Researcher: The target is the bacterial S-formylglutathione hydrolase YeiG: MYDYVSQELPALLRRHFPLNGRCAIAGHSMGGHGALICAIRRPQDYVSASAFSPICNPSQAPWGRKAFAAYLGGDEGAWAEWDASLLLAERGCPLPLRVDIGLADTFLAEQLRPDALQQAARRSDARLELHRHAGYDHGYYFVASFIDQHLRFHARHLLA

The starting minibinder is: QNPPRLLFSPADGLAVLIVMESDSDAVIRAAREVWLEAFKSKEPVAVEIDDDGNVHELPLEDDQ

The two are predicted to dock like this:
Amino acid sequence: MYDYVSQELPALLRRHFPLNGRCAIAGHSMGGHGALICAIRRPQDYVSASAFSPICNPSQAPWGRKAFAAYLGGDEGAWAEWDASLLLAERGCPLPLRVDIGLADTFLAEQLRPDALQQAARRSDARLELHRHAGYDHGYYFVASFIDQHLRFHARHLLA
Amino acid sequence: QNPPRLLFSPADGLAVLIVMESDSDAVIRAAREVWLEAFKSKEPVAVEIDDDGNVHELPLEDDQ
């Protein structure tokens, strides 16, 4: 999963669409984490990034720690290179970032950790719009309700 | 002239790459529908959307 978003997807894009800084990236859940990682690690490839319900701080979440231990081994220093909150705090990000979270999302309390991303953005003076939405969970209707806002967010930066 | 383009990636964890040279209501509406359909289907798709909102599929190279 991380390999697809971090390696295969950028390679696929380069074959079909020359990367010249006129591209935006977005994603949902794990794809949202991947979108943020791509933007923070390679800001020269994108103009903006957004995510629905991203896994913001997997190094400190039960699901993320299990996945990192399985894929990267027990060296937590290696995990930092694949954690959006840790990267954002360390490197900053010159790109505008948008994140939307549903407050009824069952993963919110233990797995998503959006406050860690927000704190990282404040520490590095990154441009993060974090929006929390009462009554929304993790699924299709949440995405459908806010997808136009993500498209217009990206359009503002792609057309600038 | 680069027409608007949307590259939607496959399924697990859904990531989307967006190249856009227009934000007309027709383009935004078409992009929304392509993104939501791909979200439901979990299948990869790449499209080009003209200024009138017409959607044209682009070929994908399958190397997954």
């Amino acid at each position: 999963m991380y390999d697809y978003v971090s390696q295969e997807l950028p390679a696929l894009l380069r074959r079909h669409f020359p990367l010249n800084g006129r591209c935006a990236i977005a994603g949902h859940s794990m794809g949202g984490h991947g979108a943020l990682i791509c933007a923070i690690r390679r800001p020269q490839d994108y103009v903006s990034a957004s995510a629905f319900s991203p896994i913001c701080n997997p190094s400190q979440a039960p699901w993320g720690r299990k996945a990192f231990a399985a894929y990267l081994g027990g060296d937590e220093g290696a995990w930092a290179e694949w954690d959006a909150s840790l990267l954002l705090a360390e490197r900053g990000c010159p790109l505008p970032l948008r994140v939307d979270i549903g407050l009824a999302d069952t993963f919110l309390a233990e797995q998503l950790r959006p406050d860690a991303l927000q704190q990282a953005a404040r520490r590095s003076d990154a441009r993060l719009e974090l929006h929390r939405h009462a009554g929304y969970d993790h699924g299709y209707y949440f995405v459908a309700s806010f997808i136009d806002q993500h498209l217009r967010f990206h359009a503002r930066h792609l057309l600038a | 002239q680069n027409p608007p383009r949307l590259l939607f990636s496959p399924a697990d964890g859904l990531a989307v790459l967006i190249v856009m040279e227009s934000d007309s209501d027709a383009v935004i509406r078409a992009a929304r529908e392509v993104w939501l359909e791909a979200f439901k289907s979990k299948e990869p798709v790449a499209v080009e959307i003209d200024d009138d909102g017409n959607v044209h599929e682009l070929p994908l190279e399958d190397d997954q």

Modeller: All structures and outcomes here are computed predictions, with no experiment to confirm them.

Researcher: Round one swaps binder Ile28 to Tyr, Leu58 to Phe and Asp63 to Glu. Ile28, in the helix, touches target Leu151 and Arg152; of the two loop residues, Leu58 meets target Phe17.

Modeller: Predicted binding is weaker. Tyr28 also reaches target Ala155, but Phe58 loses its contact and binder Asp25 loses its salt bridge to target Arg152. Those losses may outweigh the gain.

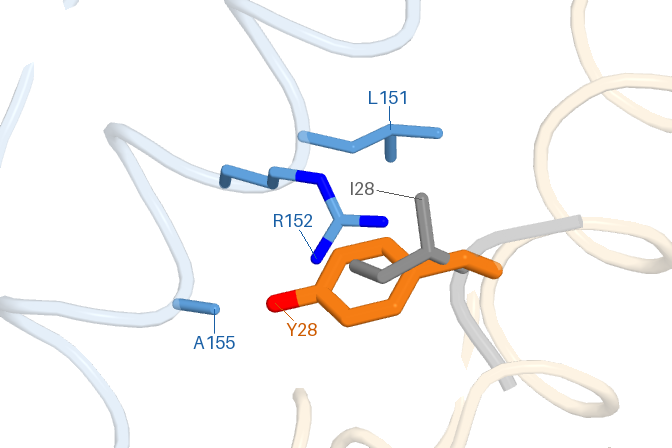
Ile28 to Tyr beside target Leu151, Arg152 and Ala155, with the old side chain gray, the new orange and the target blue. Only one of the repeated predictions is pictured each time, with dashes for its possible hydrogen bonds; some don't hold up in repeat predictions, and the text doesn't count them.

Researcher: What about Ala11 to Glu, in a free loop, and Leu17 to Gln? Leu17, on the binder's second strand, contacts target Leu13, Cys23 and Ile25.

Modeller: That ranks lower. Neither new residue holds a contact and the binder shifts, perhaps because hydrophobic packing is removed without replacement.

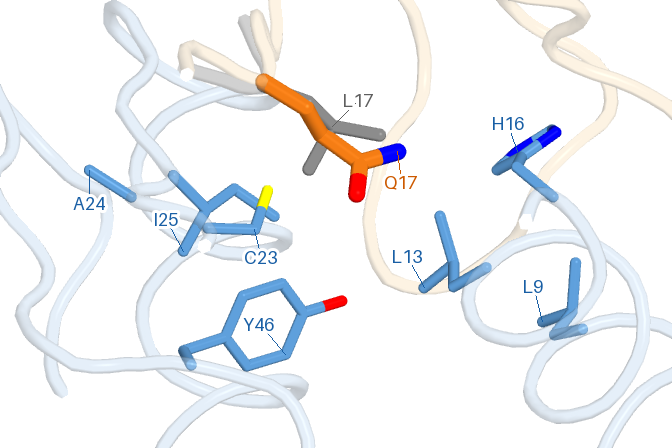
Leu17 to Gln near target Leu13, Cys23 and Ile25.

Researcher: Leu14 to Lys and Phe39 to Ile? Leu14 pairs its backbone with target His28, and Phe39 rests against target His28, Gly139, Tyr140 and Val143.

Modeller: It is predicted to bind more weakly. Ile39 keeps only target Tyr140 and Val143, Lys14 grazes target Tyr4, and the binder shifts. Lost strand pairing with target Ala24, Ala26 and His28 is a likely cause.

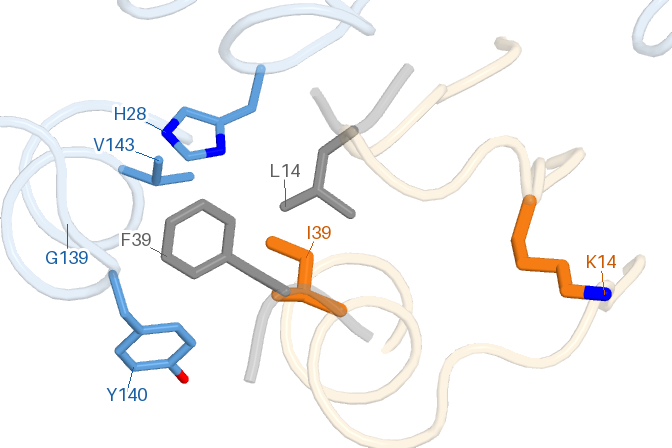
Phe39 to Ile and Leu14 to Lys around target His28, Tyr140 and Val143.

Researcher: Take Leu17 to Phe, Arg32 to His and Leu36 to Tyr. In the helix, Arg32 forms a salt bridge with target Asp148, and Leu36 covers target Tyr140, Val143, Ala144 and Ile147.

Modeller: The ranking is about the same, so the start remains the baseline. Phe17 adds target Leu9 and Tyr46, His32 hydrogen-bonds to target Asp148, and Tyr36 loses target Val143. Gains and losses may cancel.

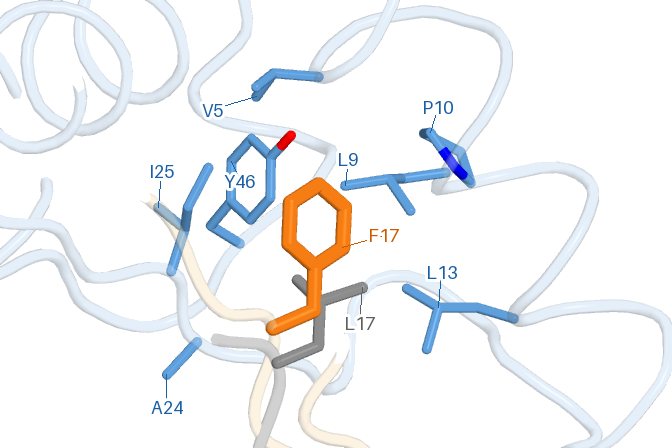
Leu17 to Phe among target Leu9, Leu13, Ile25 and Tyr46.

Researcher: And Leu14 to Lys, Val19 to His and Ile28 to Trp? Val19, on the second strand, touches target Cys23.

Modeller: Predicted binding is much weaker. His19 now pairs with target Ala26 and His28, Lys14 moves to target Leu158 and Leu159, and Trp28 has no steady partner. The strand appears to have lost its original alignment.

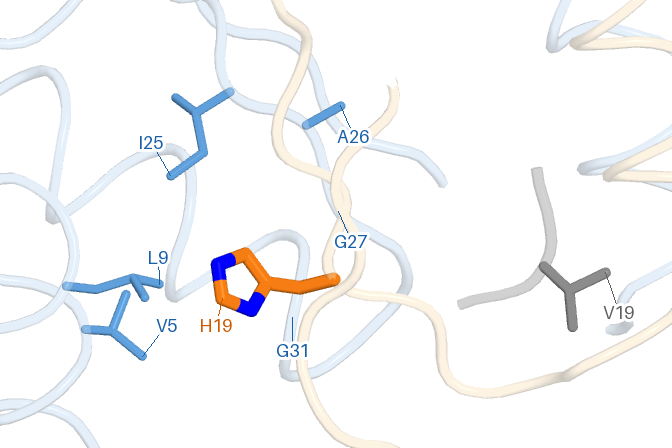
Val19 to His near target Ala26 and Gly31, with the old binder overlaid on the new pose.

Researcher: Round six has Pro10 to His, Gly13 to Lys and Leu14 to Glu. Loop residue Pro10 is free, while Gly13 shares a backbone hydrogen bond with target Gly31.

Modeller: It ranks about level with the baseline and isn't kept. His10 brushes target Tyr4 and Lys13 loses the backbone bond, but Glu14 stays paired with target His28 and adds hydrogen bonding and packing there, possibly compensating.

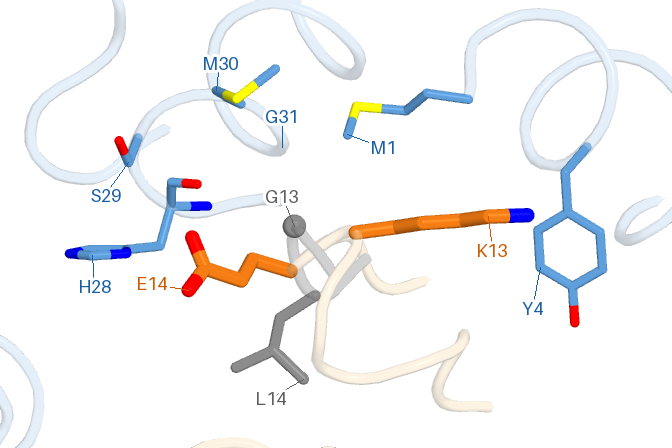
Leu14 to Glu and Gly13 to Lys by target His28 and Gly31.

Researcher: How about Pro4 to Ala, Ala15 to Ile and Leu17 to Gln? Pro4 has no steady contact, Ala15 on the second strand only skims the target around Gly31, and Leu17 has its hydrophobic patch.

Modeller: Predicted binding is stronger, and all three swaps enter the baseline. Ile15 nestles against target Leu12, Ile25 and Gly31, Gln17 meets target Phe17, and Ala4 stays free. Since Gln17 also appears in a lower-ranked design, isoleucine filling spare hydrophobic space is the likeliest explanation, though no variant isolates it.

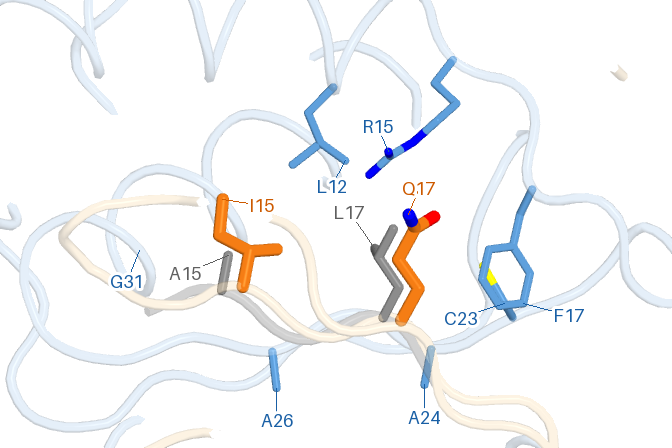
Leu17 to Gln and Ala15 to Ile with target Leu12, Phe17 and Gly31.

Researcher: Arg32 to Trp and Trp35 to Tyr? Besides its salt bridge, Arg32 bonds to the backbone of target Ala144. Trp35 lies among target Ala26, Phe52, Ile147, His150 and Leu151.

Modeller: This ranks far lower. Trp32 retains just target Ile147, and Tyr35 touches only target Val143 and Ile147. Losing arginine's polar links and tryptophan's broad packing probably both matter.

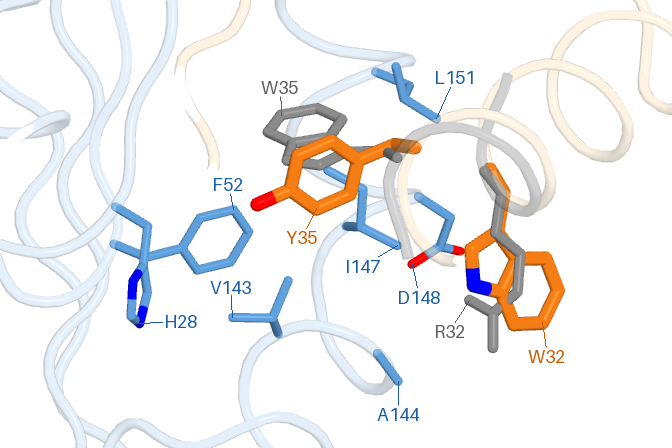
Trp35 to Tyr and Arg32 to Trp near target Phe52, Ile147 and Asp148.

Researcher: What of Val19 to Ile and Glu21 to Phe? Val19 contacts target Leu19 and Cys23; Glu21, in a loop, grazes target Leu159.

Modeller: Predicted binding is far weaker. The binder can't be placed reliably, so contacts offer no explanation.

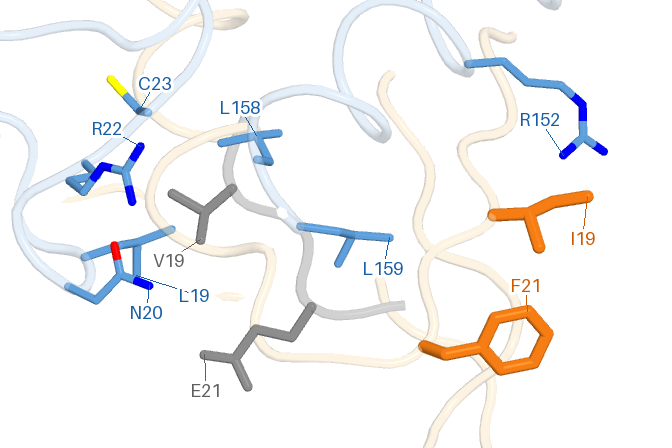
Val19 to Ile and Glu21 to Phe, overlaid on the earlier pose, near target Cys23 and Leu159.

Researcher: Round ten combines Met20 to Val, Ser22 to Leu and Leu36 to Ile. Met20 reaches target Ala155 and Leu158, Ser22 skims target Leu159, and Leu36 sits against the target's helical face.

Modeller: It falls far below the baseline. Leu22 picks up target Ala155, but Val20 hardly reaches target Leu158 and Ile36 loses target Val143 and Ala144. Side chains branching close to the backbone may lack the reach needed.

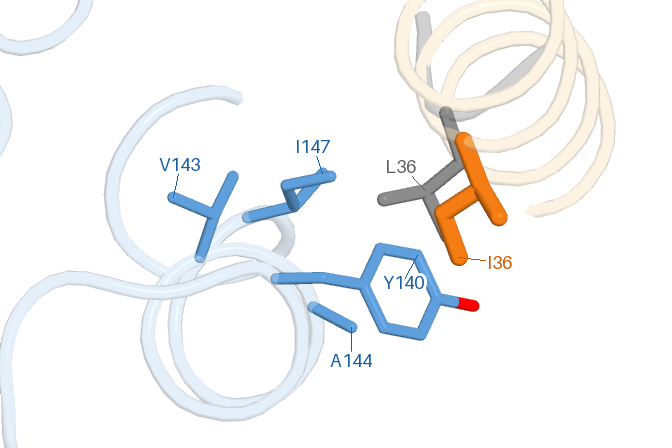
Leu36 to Ile against target Tyr140, Val143, Ala144 and Ile147.

Researcher: Leu7 to Phe and Ile28 to Leu? Leu7, on the first strand, touches target Phe17, and Ile28 still meets target Leu151 and Arg152.

Modeller: Predicted binding is essentially unchanged, and the baseline stays. Phe7 keeps the same partner, while Leu28 keeps only target Arg152. Binder Asp25 loses its salt bridge, perhaps offset by a backbone bond from binder Asp12 to target Gly31.

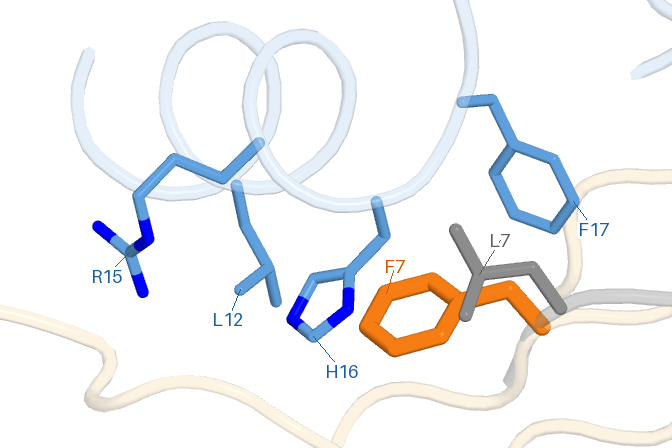
Leu7 to Phe beside target Phe17.

Researcher: Consider the strand swaps Ser9 to Asn, Gln17 to Ala and Ile18 to Val. Ser9 brushes target Arg15, Gln17 touches target Phe17, and Ile18 pairs with target Ala24.

Modeller: The design ranks much lower, with no dependable placement. Trimming neighbouring side chains might undermine the pairing strand, but there are no contacts to check that against.

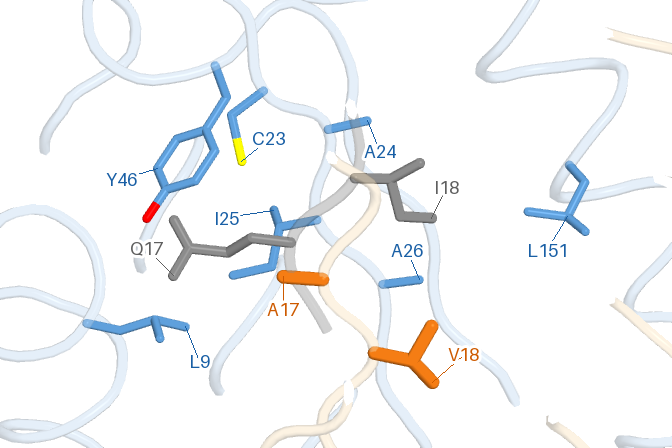
Gln17 to Ala and Ile18 to Val near target Cys23, Ala24 and Ile25.

Researcher: Ala31 to Trp and Arg32 to Gln? These helix residues meet target Leu151 and Asp148, respectively.

Modeller: Weaker binding is predicted. Trp31 finds no additional partner, and Gln32 lies against target Ile147, Asp148 and Leu151 without arginine's polar bonds. A neutral amide probably suits that acidic spot less well.

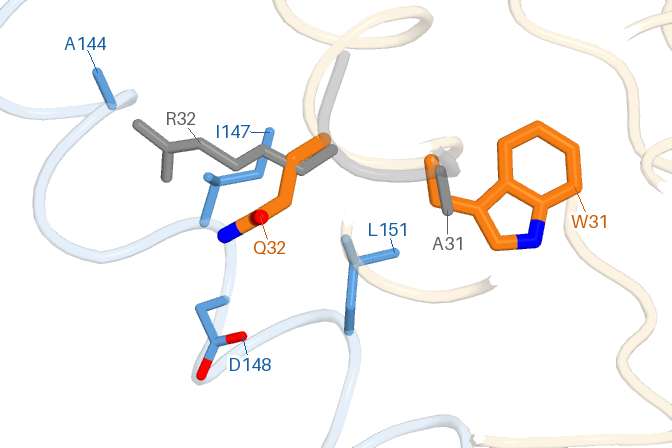
Arg32 to Gln and Ala31 to Trp by target Asp148 and Leu151.

Researcher: And Ile28 to Glu, Phe39 to Met and Asp62 to Met? Ile28 and Phe39 have their original contacts, and loop residue Asp62 grazes target Arg15.

Modeller: That ranks lower. Glu28 forms a salt bridge with target Arg152, but binder Asp25 loses its own. Met39 gives up target Gly139 and Tyr140, while Met62 finds target Phe17. Exchanging salt bridges while shedding aromatic packing seems a poor trade.

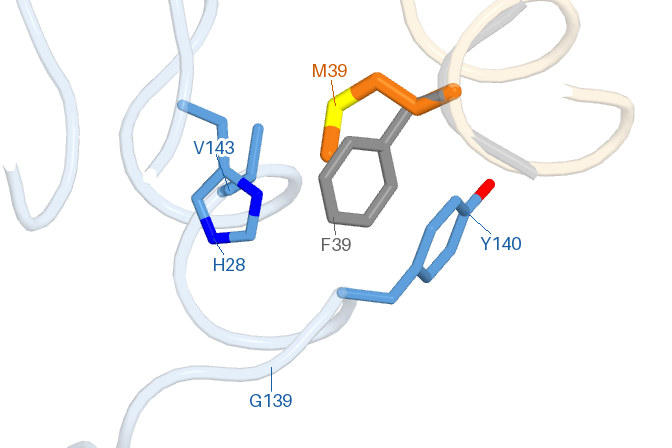
Phe39 to Met among target His28, Tyr140 and Val143.

Researcher: Round fifteen pairs Ser9 to Asn with Leu14 to Phe. Ser9 lightly touches target Arg15, and Leu14 holds target His28 through its backbone.

Modeller: It is predicted to bind more tightly, and both swaps join the baseline. Phe14 keeps the backbone bond and also rests against target His28, which gains a hydrogen bond from binder Trp35. Asn9 has no steady contact, so aromatic packing on histidine is the plausible, though unisolated, cause.

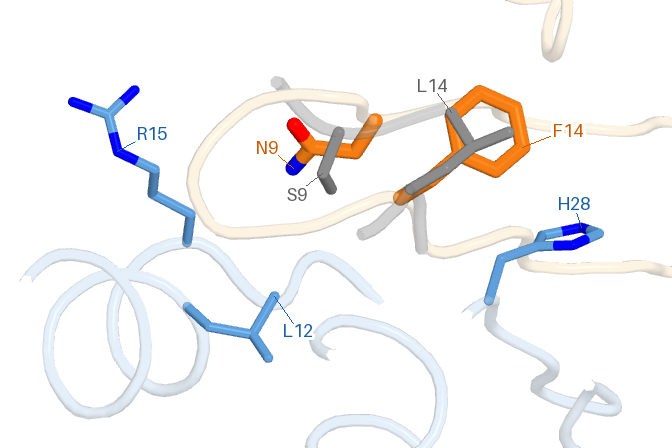
Leu14 to Phe and Ser9 to Asn with target Leu12, Arg15 and His28.

Researcher: Asn9 to Arg, Pro10 to Ala and Glu21 to Leu? Only Glu21 touches the target, faintly, at Leu159.

Modeller: Predicted binding drops sharply. The binder docks differently, with Leu21 pairing with target Ala26 and His28 and contacting target Leu12 and Ile25. A hydrophobic loop may compete for the second strand's site.

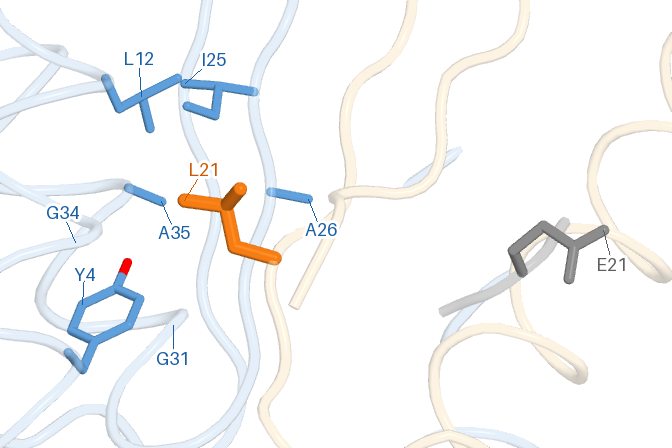
Glu21 to Leu near target Leu12, Ile25 and Ala26, with the old binder overlaid on the new pose.

Researcher: What about Val19 to Ser and Leu60 to Ile? Val19 now just skims target Arg22 and Leu158, and Leu60 is free in a loop.

Modeller: It ranks far lower, and no reliable pose emerges. Such faint contacts don't explain that; valine may instead support the binder's own strand.

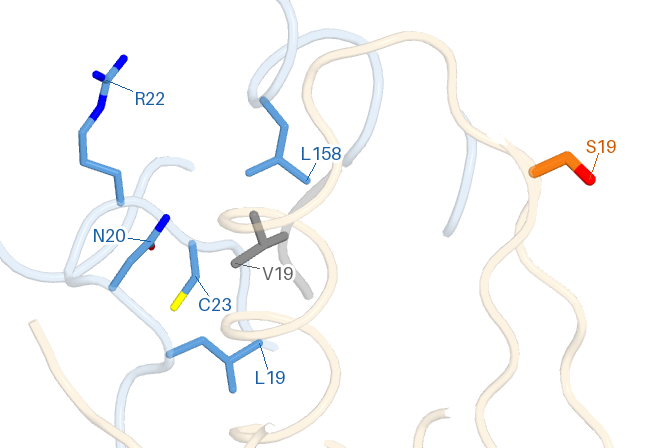
Val19 to Ser, overlaid on the earlier pose, near target Arg22 and Leu158.

Researcher: Phe14 to Trp, Leu36 to Gly and Gln64 to Lys? Phe14 covers target His28, Leu36 keeps its hydrophobic patch, and terminal Gln64 is free.

Modeller: Binding is predicted to be much weaker. The binder shifts, Trp14 keeps only the backbone bond, and Gly36 scarcely reaches target Tyr140 and Ile147. Glycine removes packing and may also loosen the helix.

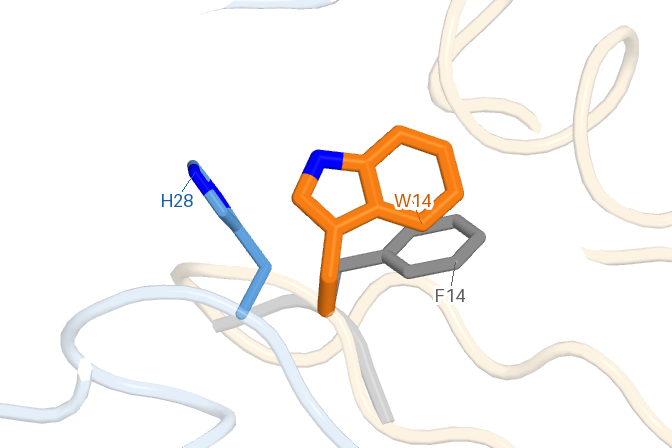
Phe14 to Trp at target His28, with the old binder overlaid on the new pose.

Researcher: And Val19 to Tyr, Ile28 to Met and Ala31 to Leu? Val19 has its faint contacts, and both helix residues touch target Leu151.

Modeller: This ranks far below the baseline. In a different pose, Tyr19 pairs with target Ala26 and His28, Met28 loses contact, and Leu31 adds target Ile147. As with histidine, a ring at binder position 19 may encourage a competing alignment.

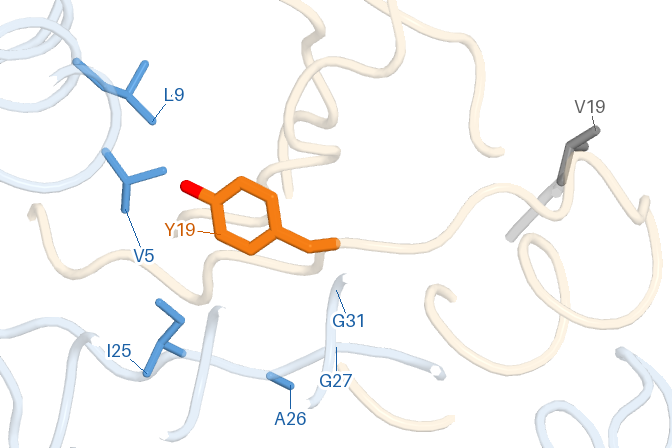
Val19 to Tyr near target Val5, Ile25 and Ala26, with the old binder overlaid on the new pose.

Researcher: Which design comes out best?

Modeller: The one from round fifteen, carrying Pro4 to Ala, Ser9 to Asn, Leu14 to Phe, Ala15 to Ile and Leu17 to Gln. It ranks far higher than the start, with a confidently predicted interface: QNPARLLFNPADGFIVQIVMESDSDAVIRAAREVWLEAFKSKEPVAVEIDDDGNVHELPLEDDQ

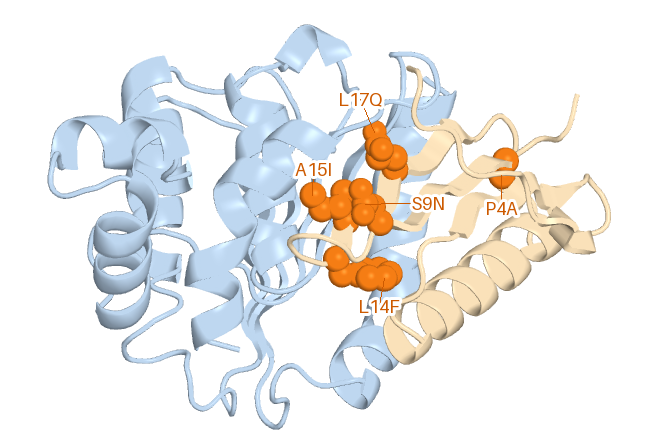
The final complex, with the target pale blue, the binder pale orange and the changed side chains as orange spheres.

Researcher: So what does this target want from a binder?

Modeller: The predictions favor a paired strand beside a well-packed helix. Binder positions 14, 16 and 18 bond through their backbones to target His28, Ala26 and Ala24. Along that strand, the favored side chains are aromatic Phe14 against target His28, hydrophobic Ile15 against target Ile25, and long Met20 reaching target Ala155 and Leu158. On the binder's helix, Trp35, Leu36 and Phe39 supply hydrophobic bulk for target Tyr140, Val143, Ile147 and Leu151, while positive Arg32 complements target Asp148.

Because swaps come in groups, the cautions are inferences. The predictions favor keeping binder Val19, since every design replacing it ranks far lower. They disfavor hydrophobic residues at binder position 21, extra bulk at 31, smaller side chains at 35, 36 and 39, and new contacts gained at the expense of the strand's alignment.